# Mutations in a minibinder for a Cys-tRNA(Pro) deacylase

The target was the Cys-tRNA(Pro) deacylase of Parvimonas, or possibly one domain of it. Its binding site comprised exposed strand residues, an adjacent helix and nearby loops.

Target sequence: MDRNICFKTLVLEGSDKNHYVCVIPIDKHLDLKKASKCFKLKSIKMILQKELELLTGYVHGGCSPVGMKTKFKTVFDESAKNMEKFLVSAGKVRNSIIVNPIEFACFCDADFADLVVK

Starting 68-residue minibinder: DKNYSLPVRLPLGSGSFSVEIRGIESEELVKKIRKAMEELEKTGKKKSSKKEIIKMAYKLIFSLLKNN

The predicted pose of the binder on its target:
């Protein structure tokens, strides 16, 4: 598997108690300060694994920006903007899809922003 | 293991929709996705913009993966 194109989907809770989705490279870490600024929140945190299944319908490792029970505001890390394709989970641990990030962001109604620890 | 990989390409005039789906559990699901894309190509040419057809393609793919 080419890890250079693999992205992971993270679900977060903002200080406003709403939920947000970040899609970032699998080998990077989410920068919570950048994420909170991106969503215009005072703070933001990763949700607990038990909360993930209740909110999204997904288990850990199978989370996708598509098909969640509720549509949450979604942002892709800006590194994806310069890629011809990236790989994301398609809703099950074994399912993945390789897509053009610009086109896929349009489908997800997602924006791009700097989200990762450098 | 039952682990099919399916490239999907939908020509849209001057461009195309192109994705690769991995981890498909059955050949039956592969055939369902292929058939759905063929039908979308025929229907979409007459009624929808390229952007709308791409959104419909993603919606169909994810629906089929979720329900199978």
């Amino acid at each position: 598997m080419d890890r250079n194109i693999c992205f992971k989907t993270l679900v977060l809770e903002g200080s406003d108690k709403n939920h947000y989705v970040c899609v970032i490279p699998i080998d990077k870490h989410l920068d919570l300060k950048k994420a909170s600024k991106c969503f215009k929140l005072k703070s933001i945190k990763m949700i607990l694994q038990k909360e993930l299944e209740l909110l999204t319908g997904y288990v850990h490792g199978g989370c996708s920006p598509v098909g969640m029970k509720t549509k949450f505001k979604t942002v892709f890390d800006e590194s994806a903007k310069n890629m011809e394709k990236f790989l994301v989970s398609a809703g099950k641990v074994r399912n993945s899809i390789i897509v053009n990030p610009i086109e896929f962001a349009c489908f997800c109604d997602a924006d791009f922003a700097d989200l990762v620890v450098k | 293991d039952k682990n099919y990989s399916l490239p999907v390409r939908l020509p849209l005039g001057s461009g195309s929709f192109s994705v690769e789906i991995r981890g498909i559990e059955s050949e039956e699901l592969v055939k369902k996705i292929r058939k759905a894309m063929e039908e979308l190509e025929k229907t979409g040419k007459k009624k929808s913009s390229k952007k709308e057809i791409i959104k419909m393609a993603y919606k169909l793919i994810f629906s089929l993966l979720k329900n199978n």

The binder's second strand initially paired with target S96 and I98, while its second helix lay against the target helix bearing E103, F104, C106 and F107. Each step mutated the parent sequence, the best design up to that point, and was compared with it. All structures and effects on binding were computational predictions, not measurements.

## 1. E20A, I21H and K55R

In the binder strand, E20 paired with the backbone of target I98 and I21 touched target I97; in the helix, K55 contacted target F107. Together, the mutations were expected to weaken the complex greatly and were discarded.

The binder shifted: S18 now paired with target I98 and A20 with S96, H21 met target R94 and N95, and R55 had no stable partner. This two-residue slip in strand pairing may explain the loss, though no single mutation could be blamed.

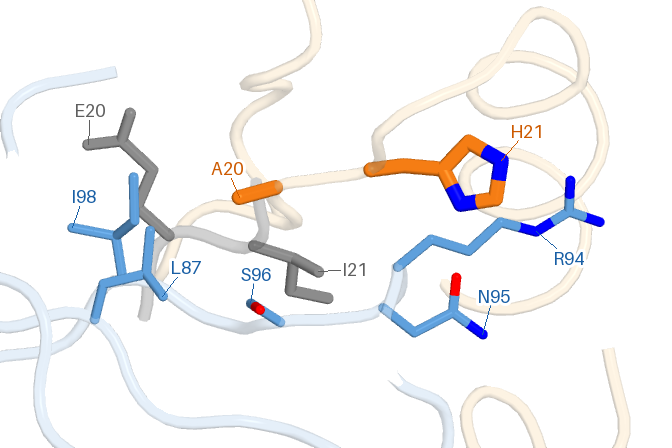
E20A and I21H near target R94, N95, S96 and I98, with the old binder overlaid on the new pose (old side chains gray, new orange, target residues blue). In every panel, a dashed line is a polar contact in that particular model; the description keeps to bonds found in a majority of the models.

## 2. Y58L

Binder Y58, in the second helix, contacted target V99, F104 and F107 and hydrogen-bonded to E103. Predicted binding after Y58L was stronger, and the mutation entered the parent sequence.

L58 retained only the F107 contact, while binder F17 gained one with target V99. The smaller, still hydrophobic leucine may have let helix and strand settle better against this nonpolar patch.

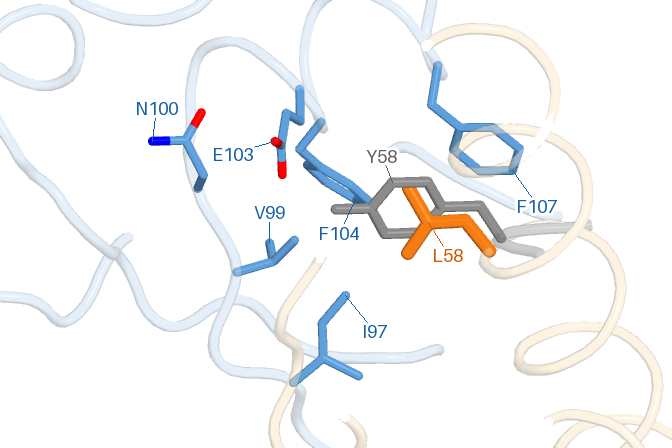
Y58L among target V99, E103, F104 and F107.

## 3. K59A

The next helix residue, binder K59, rested against target F107. Modelled binding under K59A was essentially preserved, and the parent was retained.

A59 still reached F107, although binder F17 left target V99. The lysine's charge and length appeared dispensable.

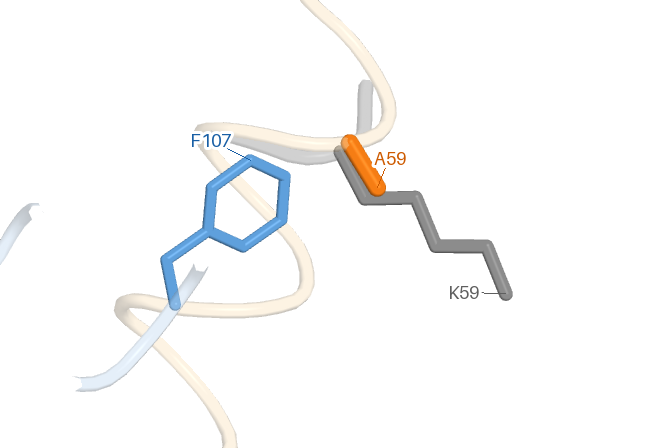
K59A beside target F107.

## 4. I54N

Binder I54, also in the second helix, lay against target E103. I54N was expected to weaken the complex severely and was rejected.

N54 only grazed target F107, and binder I21, K55 and K59 lost contacts with target I97, C106 and F107, respectively. New salt bridges to target R94 and D109 evidently did not compensate. Hydrophobic bulk here probably helped seat the helix, a role poorly suited to polar asparagine.

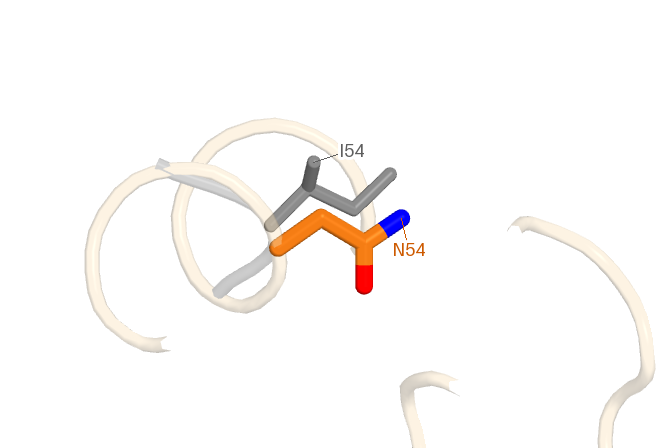
I54N, with the old binder overlaid on the new pose.

## 5. S18T

Binder strand residue S18 made only marginal contact with target I98 and V99. Computed binding after S18T was about the same, so the parent stood.

T18 remained equally peripheral, suggesting that its extra methyl group found little to rest on.

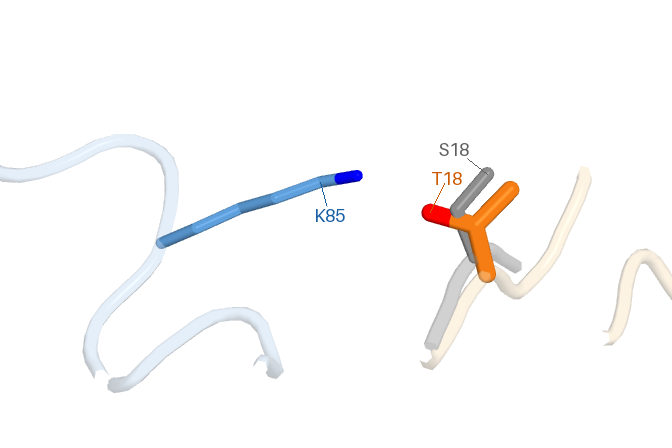
S18T near target K85.

## 6. I21V

Binder I21 contacted target I97 across the paired strands. Predicted binding under I21V was roughly preserved, and the mutation was not adopted.

V21 only brushed target S96 and I97, and binder K55 lost target C106. Close contact at position 21 thus seemed unnecessary, at least with another nonpolar, strand-favoring residue.

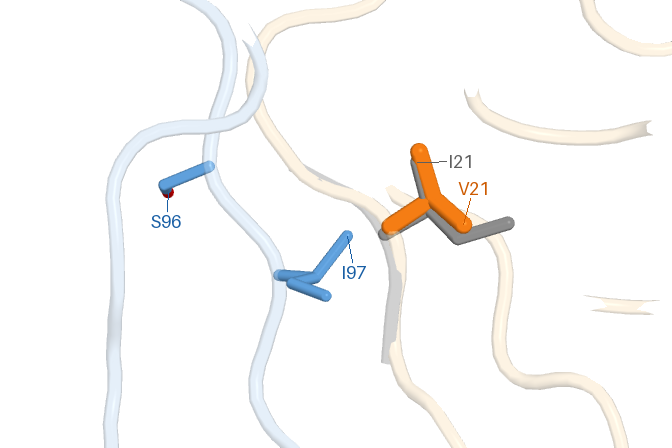
I21V beside target S96 and I97.

## 7. R22Y

Binder R22 paired with the backbone of target S96 and leaned on I98. R22Y was expected to leave the complex largely unchanged, and arginine stayed.

Y22 kept both interactions, although binder F17 lost target V99. An aromatic ring could apparently replace the aliphatic stem of arginine against I98.

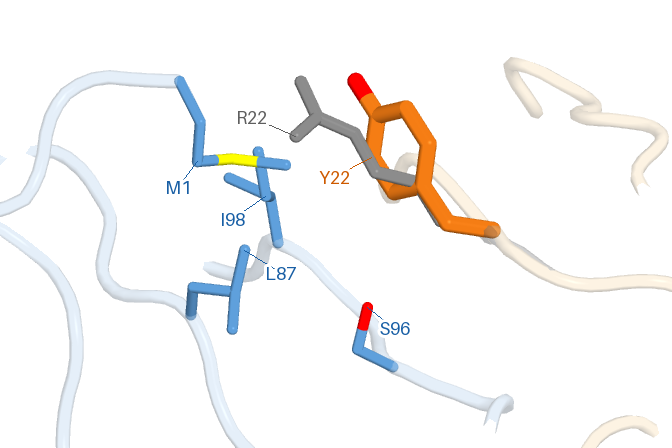
R22Y among target M1, L87, S96 and I98.

## 8. F17L, V19I and R22N

Along the binder strand, F17 touched target V99, V19 touched I97 and V99, and R22 engaged S96 and I98. Modelled binding after these mutations was weaker, and they were dropped.

L17 merely skimmed target E103, while I19 kept both partners. N22 stayed paired with target S96 and added a hydrogen bond to it, but lost I98. Reduced nonpolar coverage of the target strand was a plausible cause, though the individual effects were unresolved.

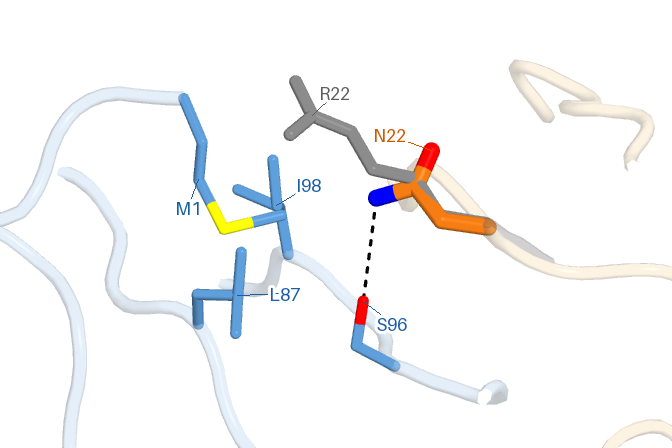
R22N among target M1, L87, S96 and I98.

## 9. F17K, K59F and N68E

Binder F17 contacted target V99, K59 contacted target F107, and the terminal N68 made a backbone hydrogen bond to target K92. Computed binding under this combination was greatly impaired, leaving the parent in place.

K17 formed a salt bridge with target E103, F59 stayed on F107, and E68 scarcely reached K92. Binder V19 lost target V99 and I21 lost I97, so the new charge pair may have come at the expense of hydrophobic strand packing.

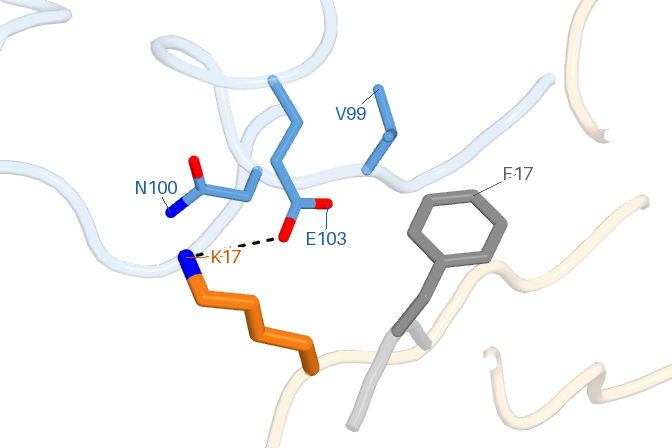
F17K near target V99, N100 and E103.

## 10. K59S

In the parent helix, K59 still lay against target F107. K59S was expected to leave the complex about as stable and was not carried forward.

S59 maintained that contact, while binder F17 lost target V99 and N68 lost its bond to target K92. As with alanine, a short side chain appeared sufficient.

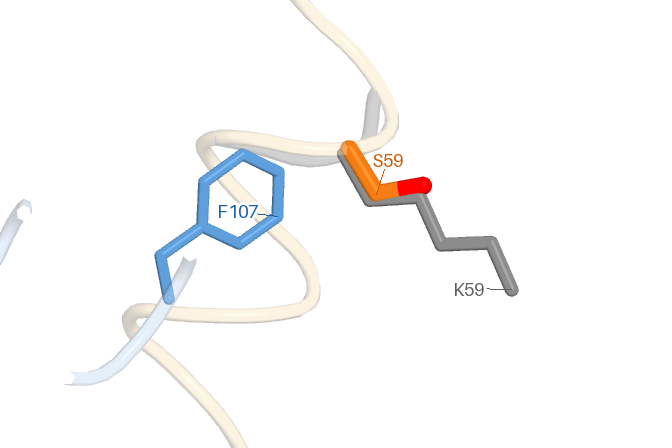
K59S beside target F107.

## 11. S18M

Binder S18 sat at the fringe of target I98 and V99. Predicted binding after S18M was much the same, and the parent was kept.

M18 engaged them no more closely, and binder K55 lost target C106. The longer side chain probably found no pocket to fill.

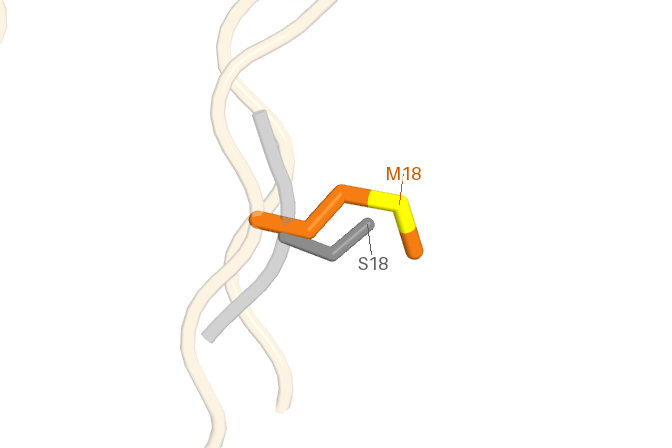
S18M on the binder strand.

## 12. K59R

This step kept the positive charge of binder K59, the helix residue adjoining target F107. Modelled binding under K59R was approximately preserved, and lysine remained.

R59 also contacted F107. Similar results for lysine, alanine, serine and arginine suggested that this contact owed more to helix placement than to side-chain identity.

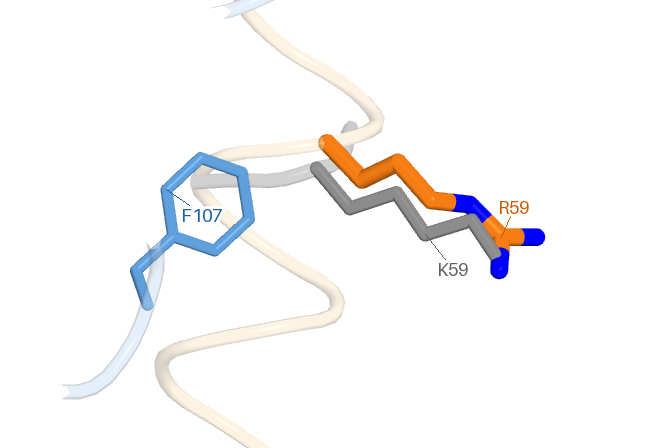
K59R beside target F107.

## 13. E20W, G23T and K51F

Binder strand residues E20 and G23 hydrogen-bonded through their backbones to target I98 and N95, and helix residue K51 touched target C106. The mutations were expected to weaken the complex greatly and were discarded.

Each new residue kept its partner, and contacts formed with target R94 and G67, but binder I21 lost target I97 and K59 lost F107. Added bulk may have distorted the fit, although the contacts did not explain so large a loss.

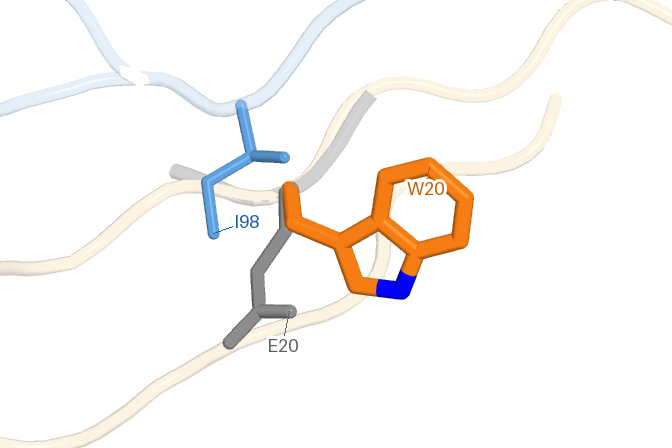
E20W beside target I98.

## 14. V19I, R22F and K50R

Binder V19 touched target I97 and V99, R22 engaged target S96 and I98, and helix residue K50 had no persistent partner. Computed binding after these mutations was about the same, so none was retained.

I19 kept its contacts, F22 added a backbone bond to target N95 and packing against S96, and R50 formed a salt bridge with target E103. These gains may have been offset as binder E20 and I54 stopped packing against target I98 and E103.

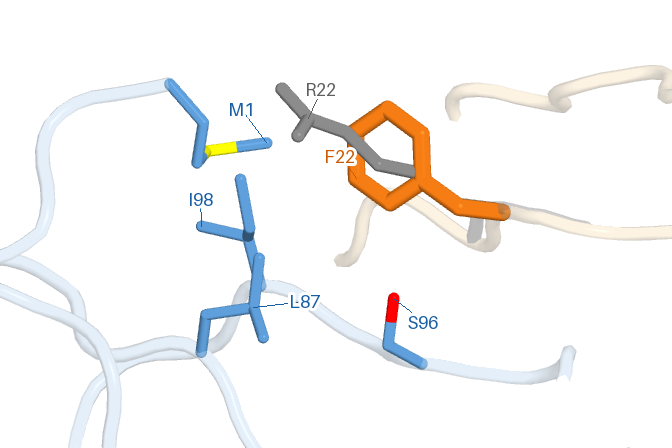
R22F among target M1, L87, S96 and I98.

## 15. K55A, L58K and F62K

On the binder helix, K55 contacted target C106 and F107, L58 contacted F107, and F62 nestled among target V66, A90, I97 and F104. Predicted binding under these mutations was severely impaired, and they were rejected.

The binder moved, bringing its L10 and L12 onto the target helix. A55 disengaged, K58 remained on F107, and K62 left the hydrophobic cluster for target G67. The cost of burying lysines probably contributed, though no mutation was tested alone.

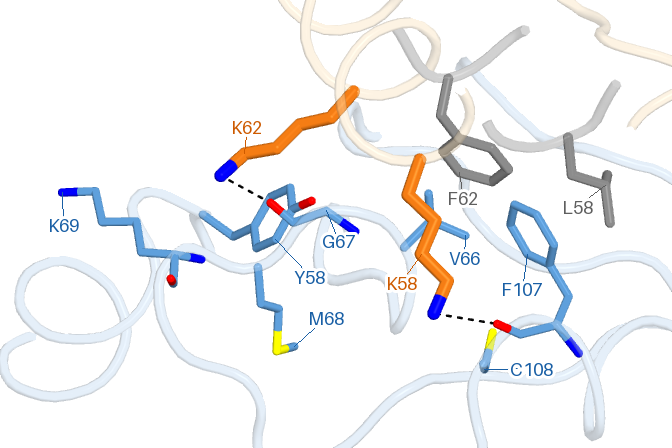
F62K and L58K near target V66, G67 and F107.

## 16. E27P

Binder E27, in the first helix, had no lasting target contact. E27P was expected to leave the complex essentially unchanged, and the parent stood.

P27 likewise had no partner, although binder K59 lost target F107. Proline often disrupts helices, but may have been tolerated because this position lay outside the interface.

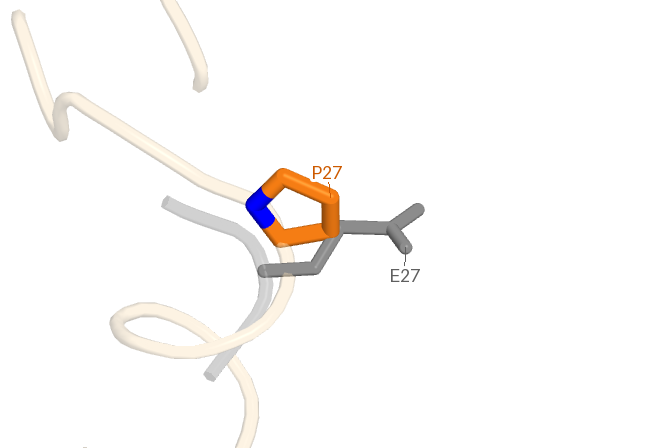
E27P in the binder's first helix.

## 17. N3L, S18T and V19A

Binder loop residue N3 lacked a stable partner, S18 brushed target I98 and V99, and V19 contacted target I97 and V99. Modelled binding after these mutations was stronger, and all three entered the parent sequence.

L3 lay against target R94, T18 hydrogen-bonded to target K85, and A19 kept both contacts. The backbone bond to target N95 passed from binder G23 to R22. Since S18T alone had been neutral, the gain probably required one or both other mutations, perhaps through added loop contact or a closer strand fit.

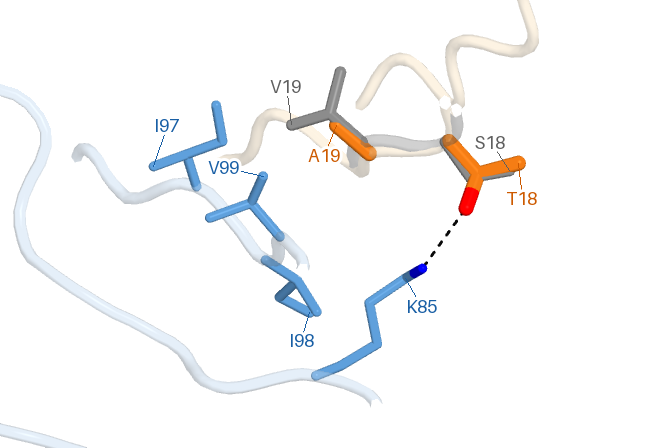
V19A and S18T near target K85, I97, I98 and V99.

## 18. F62W

In the new parent, helix residue F62 contacted target V66, A90, I97, F104 and F107. Computed binding under F62W was impaired, so phenylalanine stayed.

W62 gained target S64 and a hydrogen bond to the V66 backbone but lost F107, while binder F17 and A19 both lost target V99. The larger ring may have crowded the pocket and displaced the neighboring strand.

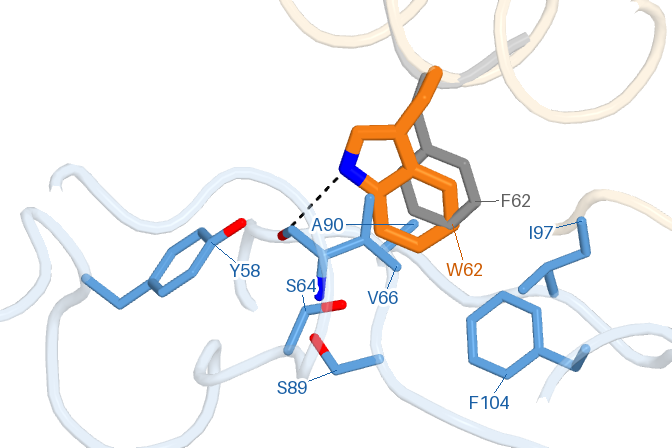
F62W among target S64, V66, A90, I97 and F104.

## Final design and target preferences

The best design carried Y58L, N3L, S18T and V19A. It was predicted to bind far better than the start, with a confidently modelled interface.

Final sequence: DKLYSLPVRLPLGSGSFTAEIRGIESEELVKKIRKAMEELEKTGKKKSSKKEIIKMALKLIFSLLKNN

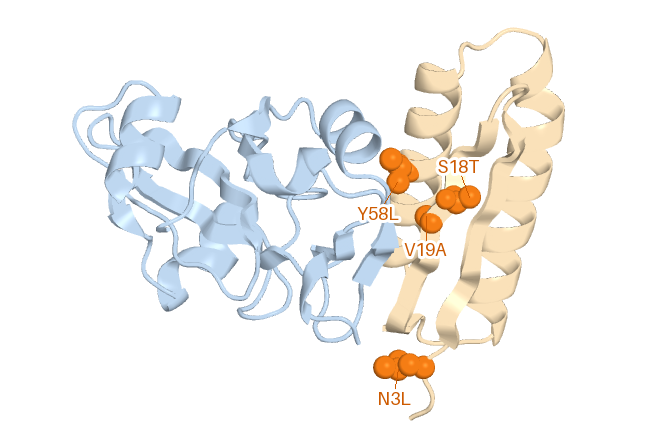
The final complex, with the target pale blue, the binder pale orange and side chains differing from the start as orange spheres.

The predictions favored a binder strand paired through the backbones of positions 20 and 22 with target I98 and S96, with nonpolar residues at 17, 19 and 21 covering target I97 and V99. Arginine or an aromatic residue suited position 22. On the binder helix, they favored isoleucine over asparagine at 54, leucine over tyrosine at 58 against target F104 and F107, and phenylalanine over tryptophan at 62 in the hydrophobic pocket. Binder L3, T18 and A19 were favored as a group, while positions 18 and 59 tolerated varied side chains.

The predictions argued against shifting the strand pairing, enlarging the side chain at 58 or 62, or making position 54 polar. Lysines at 17, 58 and 62 also appeared unfavorable, although they were tested only in combinations. Additional salt bridges or hydrogen bonds did not reliably make up for lost hydrophobic fit.